Designing a minibinder against a bacterial DUF6883 protein

The target is a bacterial protein containing a DUF6883 domain, and the sequence used here may be just one domain of it. The binding site spans helices, loops and strands, offering basic, acidic and hydrophobic side chains.

Target sequence: MHIPNPDQARVERPKILEYLLNREHPDGQSKARFFEQCGFRRSQWRRLAEALRNQARRSEVTAVRESPHGTRYVVEGPIDTPTGNRPEVRTVWIIEQDQSEPGSRLVTAYPLSSSDR

The starting binder, 88 residues long: MRRRSERLRREIRELLERFKEFLRREVGLTPEEVERLFSGVDIDDPNFLSKITEIELQMQKKTDKKKIKRWLKYFFEEFEYFEIFLVQ

This is the structural model for those sequences.
């Protein structure tokens, strides 16, 4: 099972620039460090967006959670990176309850830790 | 589940501390205001996410800055993510 409409999955520019590649975000800084170490850069934010979309397209959904806010899909699998490493990451996607867009939106992403193995 | 649960609890506590610091620095709350807002917040409470949601909504009303509103939303989405894995 894959996320719904995987070719239409959306990764918002502010999510990348203000969070996932933003060392100044109080909660996002460790994620920014990780993705920067993989070779992702803020000036090429679309490279991270596409890598995250590709991870969700190629990997299977490991959990589905429904809530009043919508349906969340958890995807675990490797991400292709500019340095050539393929670390395992977890991405979370949402189809919000009243959204008009056909694809899911990225909620968060992070490396899978050794405690998951 | 015990090892995941303890690690996830530590991560949630760390996230709470980062959220409180963000509220003080970027939203402008005093330490006393933060203490009052979080006095009933417990990560083991079934209503934990509801209480975080109430705090987020109150903070959304305190700022007109779109960047701060987006950062508040990102914090909330991380809390919501951790709740998925605390309750198994």

The binder meets the site mainly through its fourth helix, with help from its first. All structures here are computed, and each effect on binding is a prediction from the modelled interface, not a measurement. Each variant is built on and compared with the running best, initially the starting binder. Replacements are always in the binder.

What happens with Phe22 to Val, Trp71 to Met and Lys73 to Tyr? The predicted effect is negative, and the binder finds no reliable pose. Phe22 in the first helix and Trp71 in the fourth both lie against the target's Pro26, with Trp71 also covering His25. Losing their rings may outweigh any benefit of removing Lys73's charge near the target's Arg105.

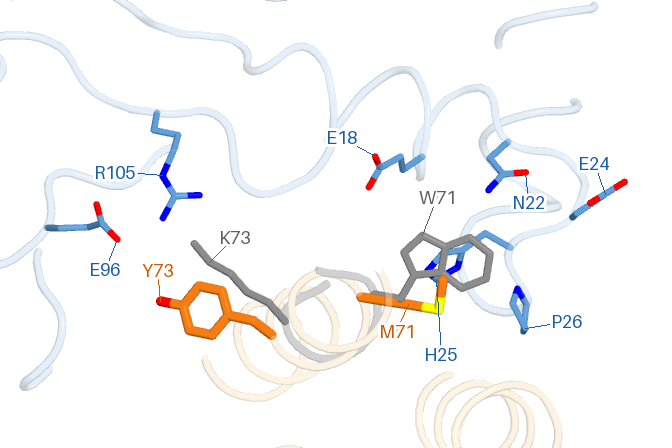
Trp71 to Met and Lys73 to Tyr near the target's His25, Pro26 and Arg105, with old side chains gray, new ones orange and target residues blue. Throughout, dashed lines are the polar contacts of just the one model drawn; the text goes by what most predictions agree on, which may be fewer bonds.

How about Arg18 to Asn with Phe85 to Leu? This too has a negative predicted effect, with the placement uncertain. Neutral Asn cannot keep Arg18's salt bridge to the target's Asp27, and Leu offers less surface than Phe85 lays on the target's Val74 and Arg90. Either could matter.

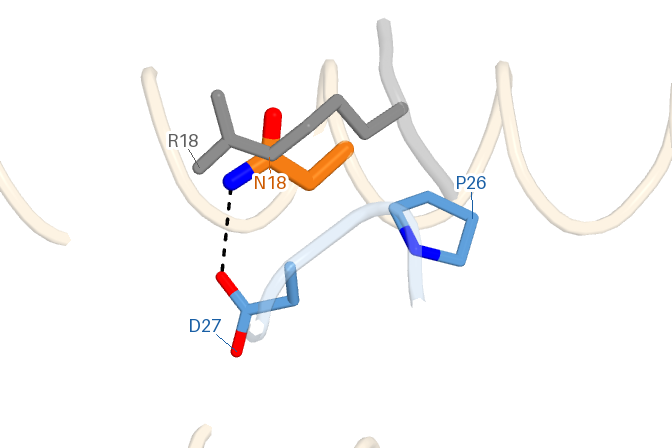
Arg18 to Asn beside the target's Pro26 and Asp27.

What do Arg7 to Leu and Phe75 to Tyr do? Their predicted effect is negative, leaving no dependable pose. Leu cannot reproduce Arg7's hydrogen bond to the target's Ser115 or salt bridge to Asp116. Tyr adds a hydroxyl where Phe75 rests on the target's loop from His25 to Asp27, perhaps without room for it.

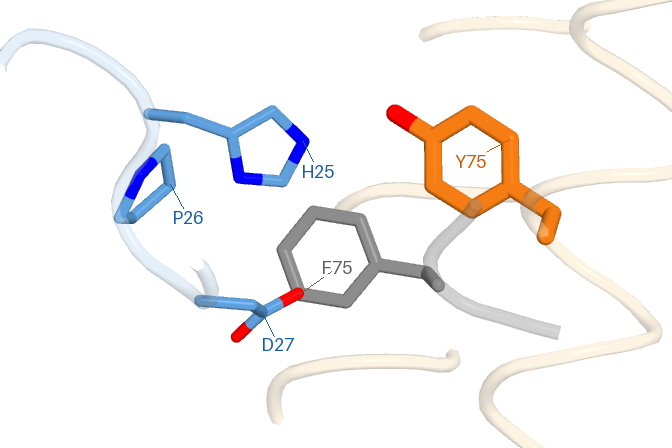
Phe75 to Tyr beside the target's His25, Pro26 and Asp27.

And Glu83 to Asp with Phe85 to Met? The predicted effect is positive, making this the running best. Neither acid at 83 holds a steady contact, and Met85 keeps the target's Arg90 but loses Val74. Meanwhile, the hydrogen bond to the target's Tyr110 passes from the binder's Tyr81 to its Glu78. These shifts do not clearly explain the gain.

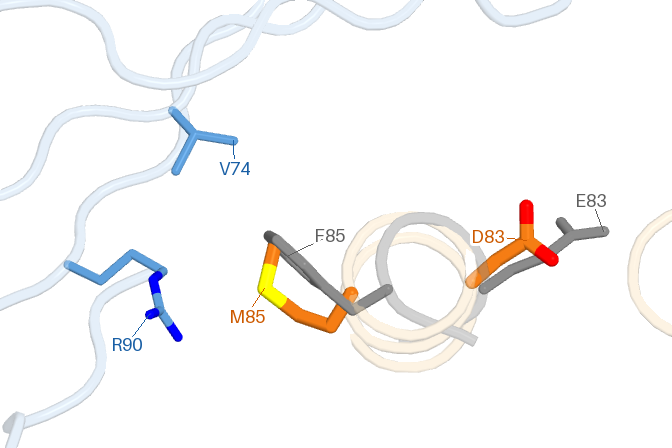
Phe85 to Met and Glu83 to Asp, with the target's Val74 and Arg90.

What follows from Glu77 to Ala and Glu80 to Asp? A strongly negative predicted effect, and no trustworthy pose. Glu77, in the fourth helix, bridges to the target's Lys15 and Arg105 and touches Val107, while Glu80 pairs with Arg72. Ala erases one charge and Asp shortens the other's reach, so lost charge pairing is a plausible cause.

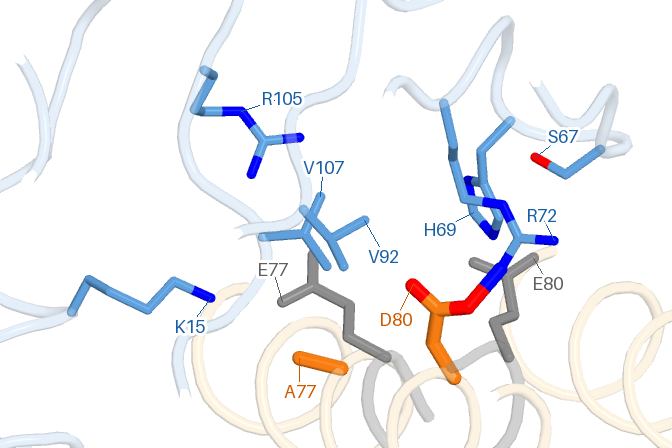
Glu77 to Ala and Glu80 to Asp near the target's Lys15, Arg72 and Arg105.

What about Phe75 to Leu with Glu77 to Arg? Again the predicted effect is strongly negative and the pose unresolved. Arg would bring a positive charge to the target's Lys15 and Arg105, probably turning attraction into repulsion. Leu also removes the flat ring lying on His25 and Pro26.

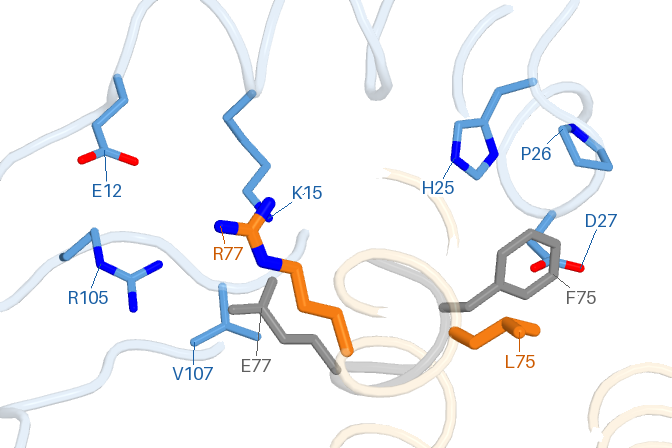
Glu77 to Arg and Phe75 to Leu near the target's Lys15, His25, Pro26 and Arg105.

How does a variant with Arg18 to Lys, Arg70 to Tyr and Tyr74 to Phe fare? Its predicted effect is negative. Lys18 touches the target's Asp27 without the salt bridge, and Tyr70 keeps the packing on Pro14 and Glu18 but loses the charge pair. Phe74 packs more widely, yet lacks the hydroxyl that bonded to the backbone of the target's Pro14 and Lys15. The new packing apparently does not repay these polar losses.

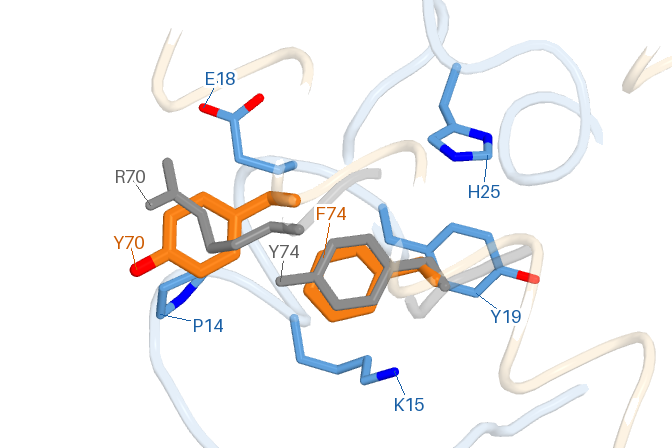
Tyr74 to Phe and Arg70 to Tyr near the target's Pro14, Lys15, Glu18 and Tyr19.

What if the changes are Arg70 to Ile and Tyr74 to Ile? The predicted effect is strongly positive, and both are carried forward. Ile70 still rests on the target's Pro14 and Glu18, while Ile74 leaves Lys15 to sit against Glu18, Tyr19 and His25. The old salt bridge and backbone hydrogen bonds are gone here too, so they appear dispensable. Compact, branched side chains may fit this patch better than rings, though the two share the credit.

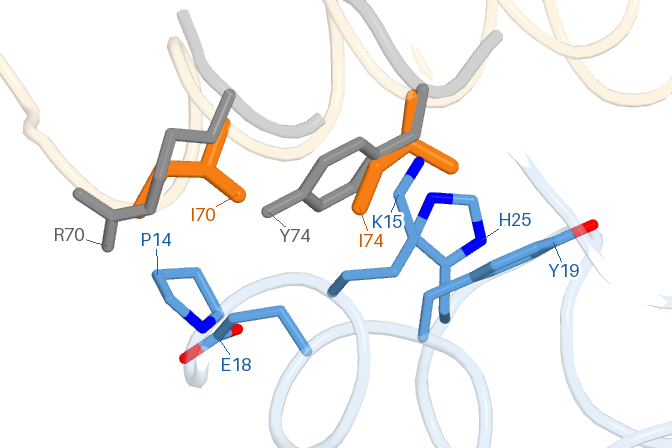
Tyr74 to Ile and Arg70 to Ile near the target's Pro14, Glu18, Tyr19 and His25.

Where do Trp71 to Tyr, Glu77 to Asp and Glu80 to Leu lead? To a positive predicted effect and a new running best. Tyr71 stays on the target's His25 and Pro26, switching its hydrogen bond from Glu18 to Asn22. Asp77 preserves the salt bridges to Lys15 and Arg105. Leu80 packs against the target's Arg72 and bonds to it through the backbone, while the binder's Asp83 takes over the charge pairing, which may be why Glu80 can be spared.

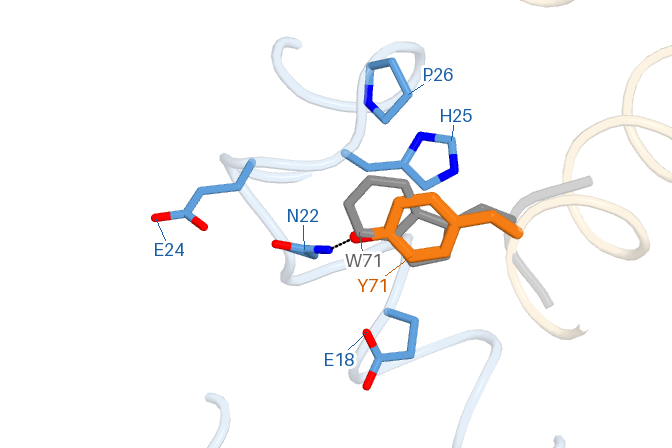
Trp71 to Tyr beside the target's Glu18, Asn22, His25 and Pro26.

What comes of Arg18 to Gly with Phe22 to Glu? Here the predicted effect is strongly negative. Arg18's salt bridge to the target's Asp27 disappears, as does Phe22's faint contact with Pro26. The binder's Tyr71 also loses its hold on that loop. Gly tends to loosen helices and Glu adds an acid near an acidic loop, so both may unsettle this edge.

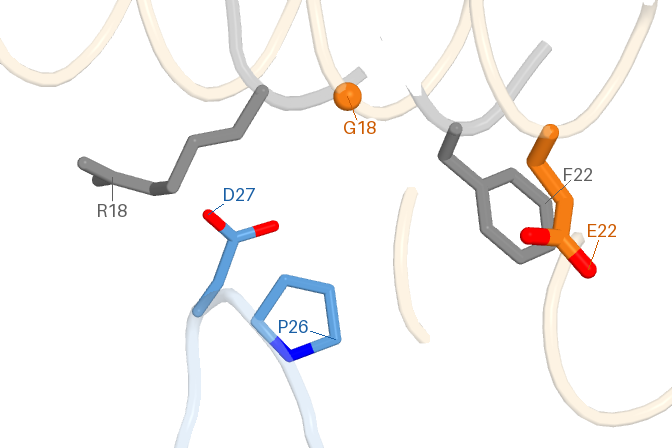
Arg18 to Gly and Phe22 to Glu, with the target's Pro26 and Asp27.

What of Arg18 to Lys, Tyr71 back to Trp and Val87 to Ser? Together their predicted effect is positive, and they join the running best. This time Lys18 keeps the salt bridge to the target's Asp27, and Ser87 touches Arg65 as Val did. Trp71 bonds to and packs against the target's Glu18 while still covering His25 and Pro26. Its broader ring may help, as may a new contact between the binder's Phe76 and the target's His69.

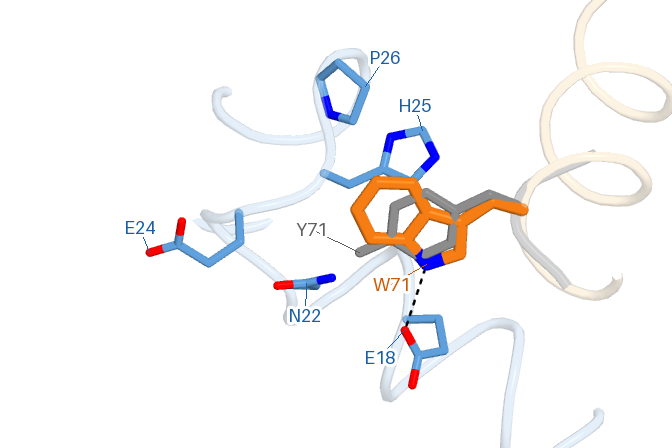
Tyr71 to Trp beside the target's Glu18, Asn22, His25 and Pro26.

How do Ile74 to Phe, Glu78 to Asp and Tyr81 to Phe work out? The variant's predicted effect is strongly negative. Shorter Asp78 retains its links to the target's Tyr19 and Lys31 but loses hydrogen bonds to Thr108 and Tyr110. Phe81 has no hydroxyl to bond with Arg90, and Phe74 trades the target's Glu18 and His25 for Pro14 and Lys15. The thinned hydrogen-bond network is a likely contributor.

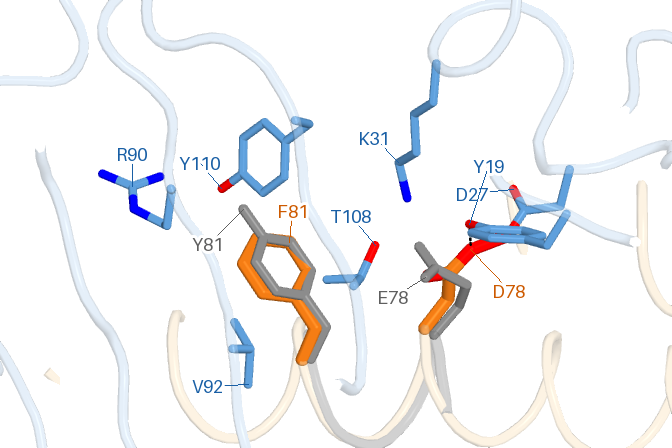
Glu78 to Asp and Tyr81 to Phe near the target's Tyr19, Arg90, Thr108 and Tyr110.

What happens with Asp77 to Gln and Ile84 to Asp? The binder has no convincing pose, and the predicted effect is strongly negative. Gln is polar but cannot form salt bridges to the target's Lys15 and Arg105. Asp84 might attract Arg65 and Arg72, but sacrifices Ile's hydrophobic packing on their side chains and on Val74.

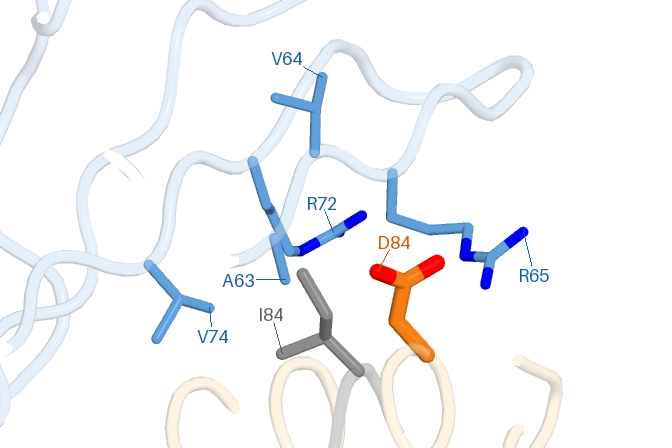
Ile84 to Asp beside the target's Arg65, Arg72 and Val74.

And Glu6 to Arg, Gly40 to Asp and Asp83 to Glu? The predicted effect is about neutral, so the running best stays. Positions 6 and 40 have no steady target contact before or after. Glu83 pairs with the target's Arg65 and Arg72 just as Asp does, suggesting that either acid serves.

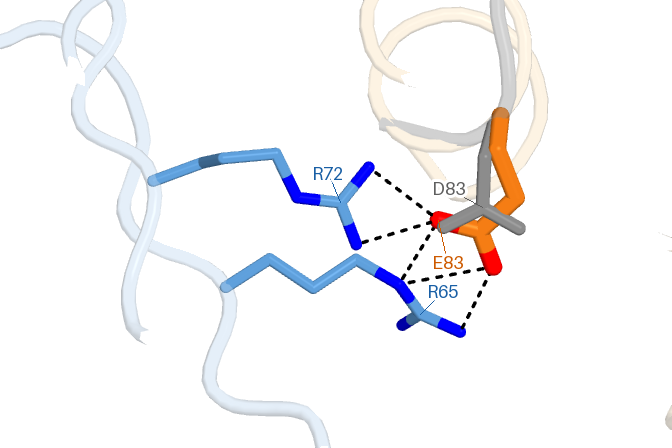
Asp83 to Glu beside the target's Arg65 and Arg72.

What about Lys18 to Glu with Asp83 to Ser? The predicted effect is again roughly neutral, and neither is kept, but the binder takes a different pose. Glu18 leaves the target's Asp27 to pair with Arg65 and Arg72 and bond to Ser67, while Ser83 loses contact. The tie therefore does not show that the original pose tolerates these replacements.

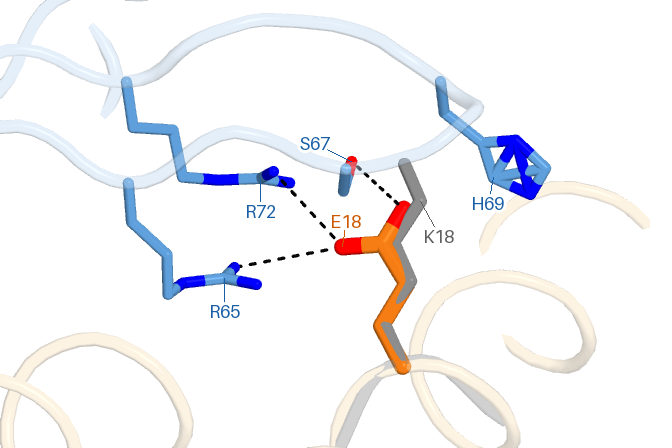
Lys18 to Glu, with the old binder laid onto the new pose, near the target's Arg65, Ser67, His69 and Arg72.

What do Lys73 to Ser, Asp77 to Met and Ser87 to Asn bring? A strongly negative predicted effect, with no settled placement. Ser cannot keep Lys73's current salt bridge to the target's Glu12, and Asn alters a contact with Arg65. Met removes the acid facing Lys15 and Arg105. Every variant lacking an acid at 77 fares this way, which implicates that charge, although none changes it alone.

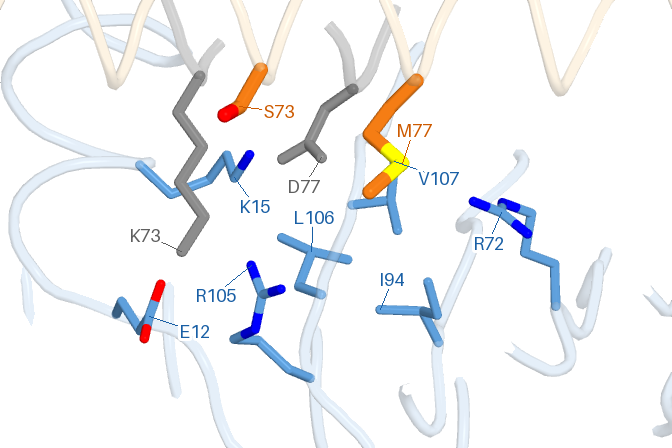
Asp77 to Met and Lys73 to Ser near the target's Glu12, Lys15 and Arg105.

The overall best carries Lys18, Ile70, Ile74, Asp77, Leu80, Asp83, Met85 and Ser87, with Trp71 restored. Its modelled interface is confident, and it is predicted to be far better than the start.

Its sequence: MRRRSERLRREIRELLEKFKEFLRREVGLTPEEVERLFSGVDIDDPNFLSKITEIELQMQKKTDKKKIKIWLKIFFDEFLYFDIMLSQ

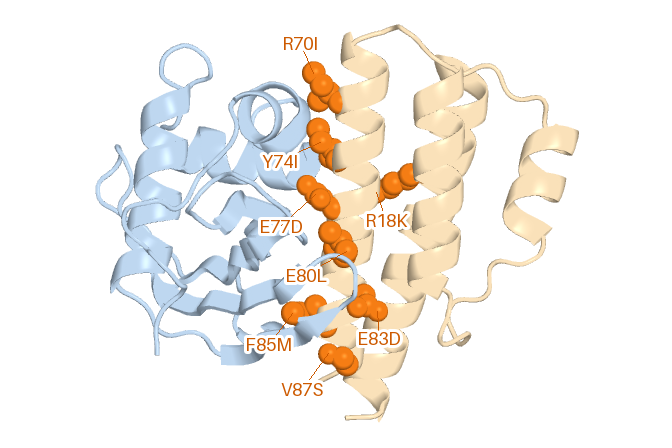
The final complex, with the target pale blue, the binder pale orange and side chains that differ from the start as orange spheres.

For this target, the predictions favor an interface carried by the binder's fourth helix. They point most consistently to an acid at 77, facing the target's Lys15 and Arg105. They also favor Glu78 for its reach to Tyr19, Thr108 and Tyr110, and Tyr81 for its packing and its hydrogen bond to Arg90. Ile suits 70 and 74, while aromatic rings at 71 and 75 cover the target's His25 and Pro26. Around the target's Arg65, Arg72 and Val74, the favored mix is hydrophobic Leu80, Ile84 and Met85 with an acid at 83. In this pose, Lys or Arg at 18 complements the target's Asp27.

Judging from replacements tried only in combination, the predictions argue against a neutral or basic residue at 77, Phe at 74, a shorter acid at 78, losing the hydroxyl at 81, a charge at 84, and pairing Gly18 with Glu22 in the first helix.